Fitting a small helical binder to a DNA repair methyltransferase

How does a small protein grip a surface that mixes arginines, exposed backbone and proline-rich loop? That was the problem posed by this site on methylated-DNA--[protein]-cysteine S-methyltransferase from Bacillota. The structures and binding effects I describe all came from computer prediction, and none was measured.

The target was: MATRHFTVVDTPVGPVRITWTPRGVCGLERLDGESPSICTRPGRRAPSSPGPDADGAEAPRRDDTRRAEFQALLDAWFAGADVEVPVDLEAAGLSPFARAVLDQVRRIPRGQVRTYAAIARALGRPGAARAVGNAVAANPVALLIPCHRVVRADGRLGQYSGGGPAIKERLLRLEGAWPPRPSPGAPGRDGAA

The starting binder, 63 residues long, was: PEYSYDDEDKIYRKMLKKFKKKYPGYSVEDFDMELAYYAYQNPGFAEKILKYDDDDDDYYFFQ

A model of the two together, with the target as the first chain:
């Protein structure tokens, strides 16, 4: 497993930790709530200091040499730019199905949403919306794999592991995807259309 | 994370069938966006669609 590095940047939805390998970004998570507690636990800080066994693929190492680069990347992303950055999902332990789900999610454009059921159908597995939901919840690279753009067929937002439904709605509103709007060129809303 | 998706596929299937019948040229992207818009405009539609027989006249559903 390649050596992992991390830095922390600021976003409109709070501070985030970005983790990467030489192959690309392998983690992105909000630090609000659990993440700061986990980061401050003595055992978690200690593995990077002591013995010769700290060499490995276990804990990511703090590395702020790329902080300005990642700050600019997320600033651009929140401003609506299409950012292209390599993503490395190798270490996430995803099933082939979960990987396929996240590949579909990565294709959802800013300002649009998809349903869990639609993703299941796109993968040749109609009826697997629950399995899609579980795969989306396992997304290790929030924002860049935009799982906040996946919503329920009943019109509810659903859960969002990156900070709950309130953060999900805020992200969608920032993107102009919420409240929903009709697709361009879509038929009218009266019964004659 | 706790998700309740028991009806998710059924709601989607029923609405997709109705939308494709009414608008046969819809892409998947158009349908998902239209469904989100419809759901926002019609609170409670999910309960309604789950109770409708697929053989019922779609005109009355869209009232």
């Amino acid at each position: 497993m390649a050596t992992r590095h991390f830095t922390v940047v600021d976003t409109p939805v709070g501070p985030v930790r970005i983790t990467w390998t030489p192959r690309g970004v392998c983690g992105l998570e909000r630090l609000d709530g659990e993440s700061p507690s986990i980061c401050t636990r003595p055992g978690r800080r200690a593995p990077s200091s002591p013995g010769p066994d700290a060499d490995g693929a276990e804990a990511p190492r703090r590395d702020d040499t790329r902080r300005a680069e990642f700050q600019a990347l997320l600033d651009a992303w929140f401003a609506g730019a299409d950012v292209e950055v390599p993503v490395d999902l190798e270490a996430a332990g995803l099933s082939p199905f979960a990987r396929a789900v996240l590949d579909q999610v990565r294709r959802i454009p800013r300002g649009q949403v998809r349903t869990y059921a639609a993703i299941a159908r796109a993968l040749g597995r109609p009826g697997a919306a629950r399995a899609v939901g579980n795969a989306v919840a396992a997304n290790p690279v929030a924002l860049l794999i935009p799982c906040h753009r996946v919503v329920r067929a009943d019109g509810r937002l659903g859960q969002y592991s990156g900070g709950g439904p309130a953060i999900k709605e805020r992200l969608l509103r920032l993107e102009g995807a919420w409240p929903p709007r009709p697709s361009p060129g879509a038929p009218g809303r009266d019964g004659a259309a | 994370p706790e998700y309740s998706y028991d009806d998710e596929d059924k709601i989607y299937r029923k609405m997709l069938k109705k939308f494709k019948k009414k608008y046969p040229g819809y892409s998947v992207e158009d349908f998902d966006m239209e469904l989100a818009y419809y759901a926002y405009q019609n609170p409670g539609f999910a309960e309604k669609i789950l109770k409708y027989d697929d053989d019922d006249d779609d005109y009355y559903f869209f009232q």

A script made each candidate by editing the best design so far, which I call the parent. Edited residues always belong to the binder.

We began with Asp6Glu, in the first helix, where aspartate formed a salt bridge with the target's Arg130. On a quick pass, the edit seemed to hurt predicted binding. Glutamate found no steady partner, suggesting that the right charge was not enough in this setting.

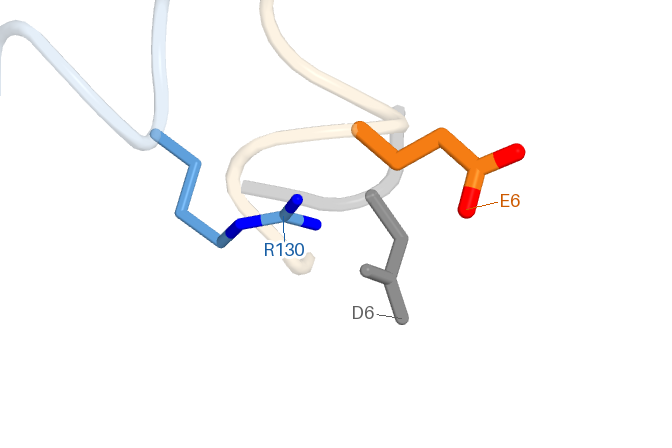
Asp6Glu beside Arg130, with the old side chain gray, the new one orange and target residues blue. Throughout, dashed lines are the polar contacts of just the one model drawn; the description keeps to bonds found in a majority of the models.

Tyr23Glu replaced a loop tyrosine that rested against the target's Pro187. The modelled interface was plausibly less stable. Glutamate made no lasting contact, perhaps because a carboxylate is a poor partner for a proline ring.

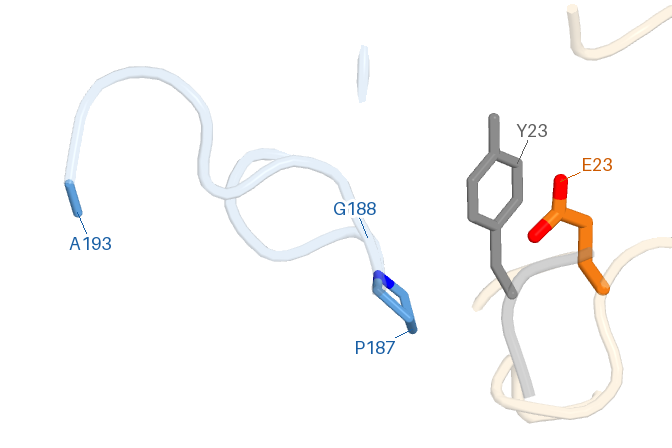
Tyr23Glu near the target's Pro187 and Gly188.

Through Tyr23Asp, the same tyrosine gave way to a shorter acid, and predicted affinity held steady, so the parent stayed. Aspartate only grazed the target's Pro187 and Gly188. The ring was apparently dispensable, and the contacts did not explain why the two acids differed.

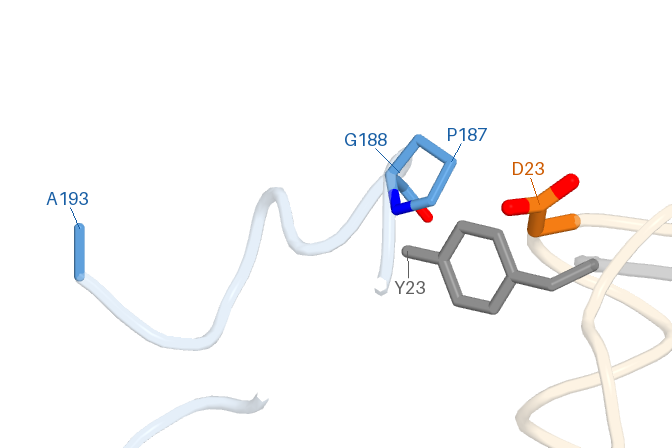
Tyr23Asp near the target's Pro187 and Gly188.

Met33Arg changed a second-helix methionine that touched the target's Gln112, Val113 and Ser183. Relative to the parent, it made a better predicted binder, and it was carried forward. Arginine lay against the target's Arg114, while the binder's Glu8 gained a hydrogen bond to the backbone of target Tyr116, and its Phe19 reached target Pro187. Since like charges repel, the benefit may have come from this wider resettling.

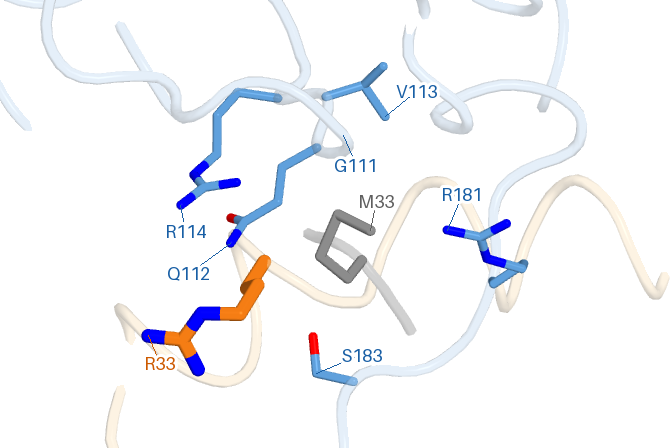
Met33Arg with the target's Gln112, Val113, Arg114 and Ser183.

Glu8Asp shortened a first-helix side chain that hydrogen-bonded to the target's backbone at Tyr116, Ala117 and Ala153. Computationally, it bound comparably to the parent and was not kept. Aspartate retained only the bond to Ala153 and sat near the like charge of target Asp154, so the full network seemed unnecessary.

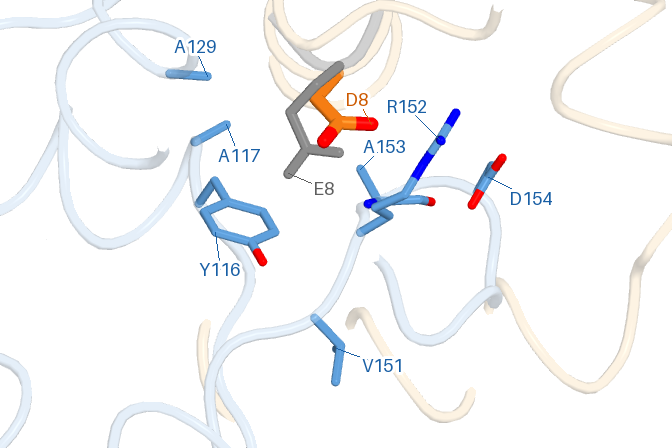
Glu8Asp with the target's Tyr116, Ala117, Ala153 and Asp154.

Next came Tyr12Phe + Tyr40Gln. Tyr12, in the first helix, covered the target's Ala117, Ala118 and Arg121, while Tyr40, in the second, met its Trp178, Pro179 and Pro180. Predicted binding probably deteriorated, and by a lot. No reliable placement emerged, so the lost hydroxyl and the lost ring could not be judged separately.

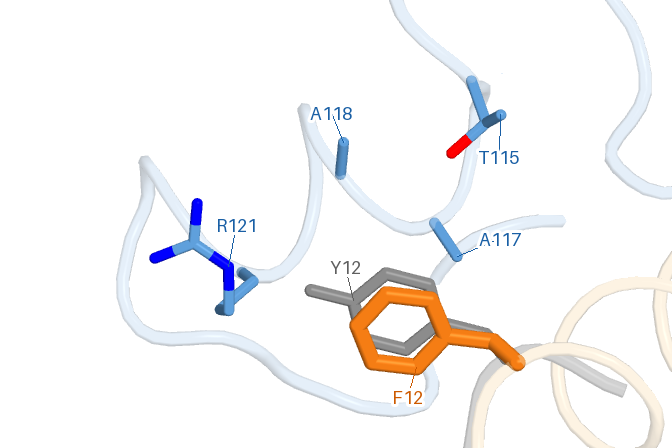
Tyr12Phe with the target's Ala117, Ala118 and Arg121.

In Asp9Thr + Ala39His, the original aspartate touched the target's Gly127 and hydrogen-bonded to its Ala129 backbone, and the alanine touched its Asp154. At first look, the pair seemed to weaken predicted binding. Threonine kept only Gly127, while histidine bonded to the target's Ala153 backbone and reached Gly155. Possibly the new bond did not repay the old one.

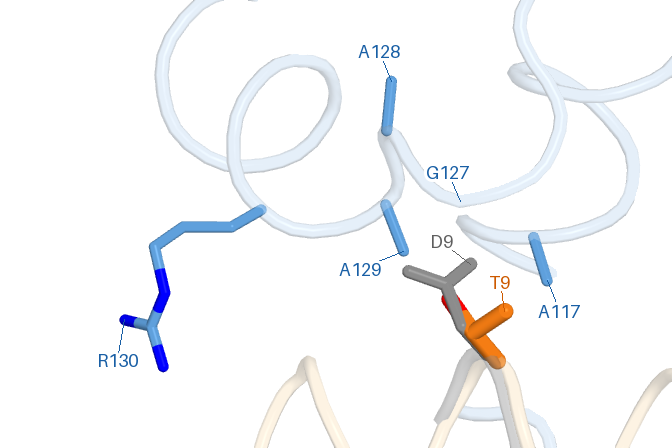
Asp9Thr with the target's Gly127 and Ala129.

Glu34Ala + Asp53Gly removed two acids. Glu34, in the second helix, hydrogen-bonded to the target's Ser183 and touched Ala186, whereas Asp53, in a loop, had no steady partner. The computed interface was plausibly more stable, and this became the parent. Alanine merely brushed those residues, glycine made no lasting contact, and the binder's Tyr3 gained a bond to the target's Ala153 backbone. Neither edit could take the credit alone.

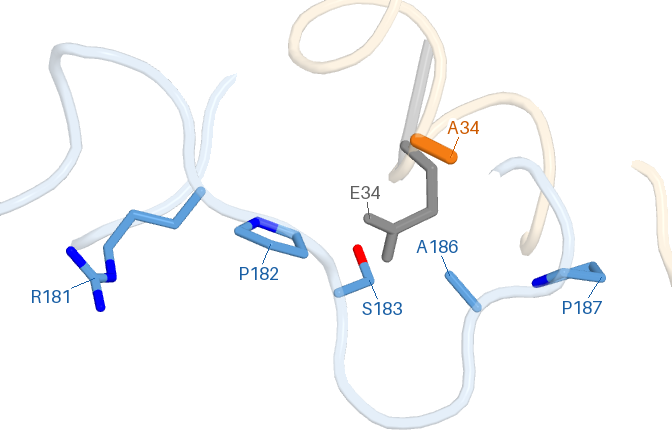
Glu34Ala with the target's Ser183 and Ala186.

With Phe19Glu, the first helix gave up a ring that leaned on the target's Pro187, and predicted affinity fell sharply. Glutamate held no contact, and the binder's Glu29 lost its salt bridge to target Arg121. The ring had probably supplied a nonpolar surface that an acid could not.

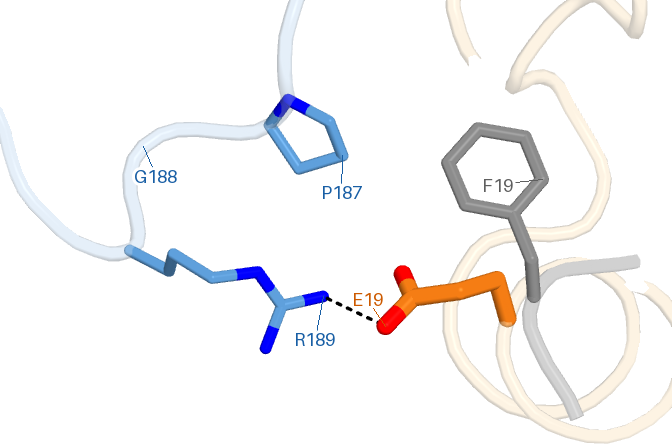
Phe19Glu near the target's Pro187.

Tyr12Phe + Tyr38Leu revisited the tyrosine over the target's Ala117, Ala118 and Arg121, along with one that skimmed its Ala186 to Gly188. The pair made a poorer predicted binder than the parent. Phenylalanine kept the same partners, while leucine had none. Tyr12's hydroxyl may matter, since both candidates lacking it suffered, but it was never removed alone.

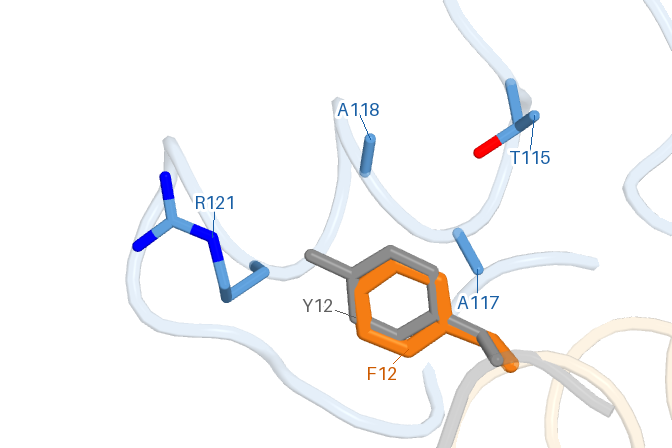
Tyr12Phe against the target's Ala117, Ala118 and Arg121.

Lys22Tyr + Ala36Trp altered a first-helix lysine with no steady partner and a second-helix alanine touching the target's Pro180. In the computation, it bound very unfavorably compared with the parent. Tyrosine stayed unengaged. Tryptophan reached widely, including the target's Val113, Val151 and Trp178, but the binder's Glu29 and Asp32 lost their salt bridges to target Arg121. Its bulk may have displaced the helix.

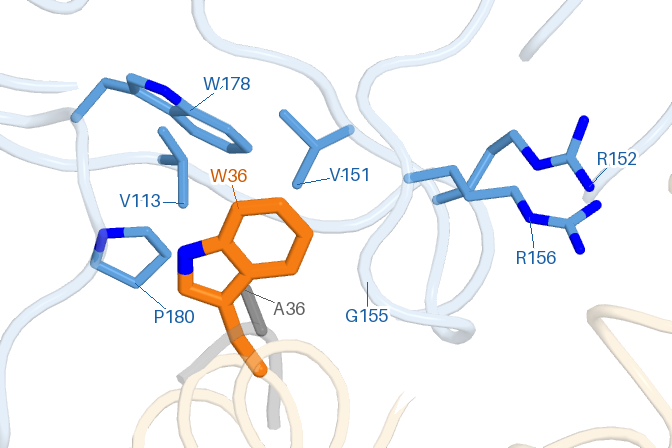
Ala36Trp among the target's Val113, Val151, Trp178 and Pro180.

In Asp32Leu + Phe62His, the second-helix aspartate had touched the target's Ala118 and paired with Arg121, and the loop phenylalanine had grazed its Gly188. Binding was expected to deteriorate greatly, and the complex could not be placed with confidence. Leucine cannot form a salt bridge, which made it the likelier cause, though it was not tested alone.

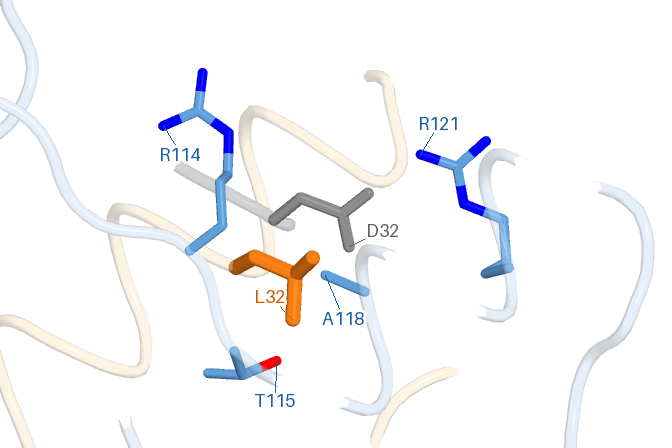
Asp32Leu overlaid on the parent's pose, with the target's Ala118 and Arg121.

Glu8Phe replaced the glutamate that bonded to the target's backbone at Tyr116, Ala117 and Ala153. A quick pass suggested severe harm to predicted binding. No dependable binding arrangement appeared, and I would infer that a bulky ring fitted badly among those polar backbone groups.

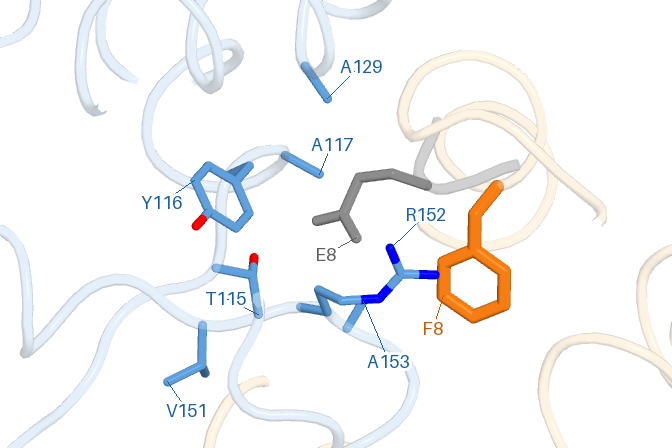
Glu8Phe with the target's Tyr116, Ala117 and Ala153.

Then came Asp6Glu + Phe45Met. By now Asp6 only brushed the target's Arg130, and Phe45, in the third helix, touched its Asp154. The predicted interface was plausibly more stable, and both edits were carried forward. Glutamate formed the salt bridge with Arg130, methionine had no steady partner, and the binder's Ile11 gained contact with target Asp154. Asp6Glu had fared worse alone, so the changed parent or the accompanying edit probably mattered.

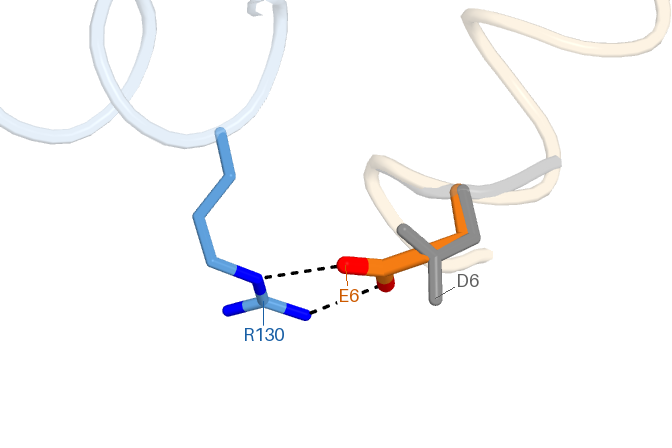
Asp6Glu with the target's Arg130.

Through Ala34Gly + Leu35Glu, the second helix lost an alanine skimming the target's Ser183 and Ala186 and a leucine touching its Thr115. Predicted affinity dropped steeply, leaving no trustworthy complex. Glycine may have loosened the helix, or glutamate may have buried a charge.

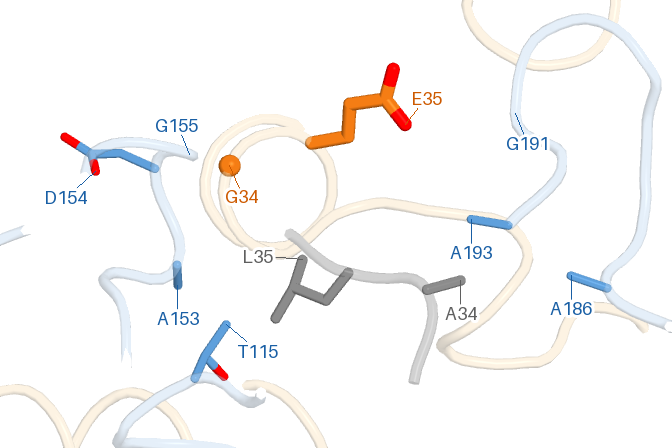
Ala34Gly + Leu35Glu overlaid on the parent's pose, with the target's Thr115 and Ala186.

Glu8Gln + Arg33Lys changed the backbone-binding glutamate and the arginine that touched the target's Arg114 and bonded through its own backbone to Ser183. This made an equivalent predicted binder, and the parent stayed. Lysine kept both contacts, while glutamine, like aspartate earlier, retained only the bond to target Ala153. Position 8 apparently needed no charge.

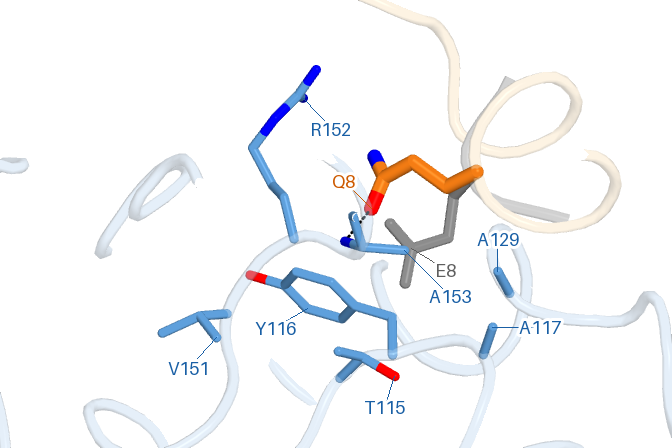
Glu8Gln with the target's Tyr116, Ala117 and Ala153.

Glu8Tyr + Tyr40Gln replaced that same glutamate and the tyrosine over the target's Trp178 to Pro180. Computationally, it bound far less favorably than the parent, with no convincing placement. This echoed Glu8Phe, but Tyr40Gln had also appeared in an earlier steep loss, so either edit could have contributed.

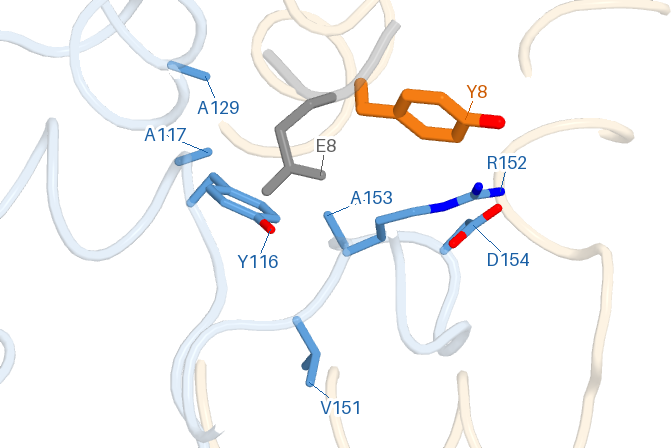
Glu8Tyr overlaid on the parent's pose, with the target's Tyr116, Ala117 and Ala153.

The best design combined Asp6Glu + Met33Arg + Glu34Ala + Phe45Met + Asp53Gly, and was predicted to bind far better than the start, with a confidently modelled interface.

Its sequence was: PEYSYEDEDKIYRKMLKKFKKKYPGYSVEDFDRALAYYAYQNPGMAEKILKYGDDDDDYYFFQ

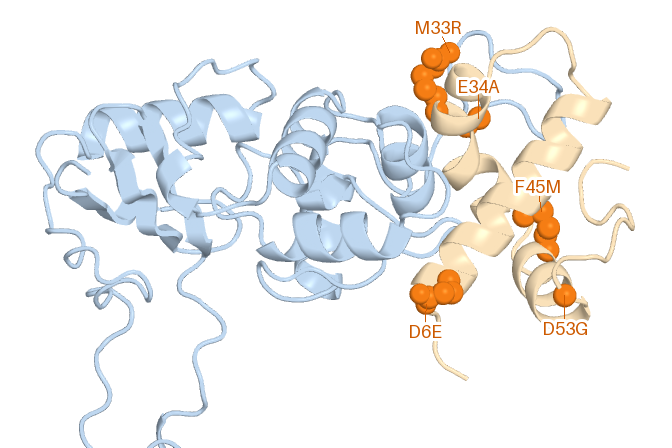
The final complex, with the target pale blue, the binder pale orange and side chains that differ from the start as orange spheres.

So what did this target want? The predictions favored acids facing its arginines: the binder's Glu29 and Asp32 at Arg121 and, depending on context, Glu6 at Arg130. They favored a modest polar side chain at binder position 8, bonding to the target's Ala153 backbone, with Asp9 holding the backbone of Ala129. The binder's rings covered less polar surface, with Tyr12 over the target's Ala117 and Ala118, Phe19 on Pro187, and Tyr40 along Trp178 to Pro180, though of these only Phe19 was tested alone. At binder position 33, arginine beat methionine, and lysine appeared to serve as well.

The predictions argued against an aromatic ring at binder position 8 or an acid at 19. Less certainly, because the edits came in pairs, they disfavored bulk at 36, glycine at 34, charge at 35 and losing the acid at 32. Extra contacts were no bargain when the salt bridges to the target's Arg121 disappeared along the way.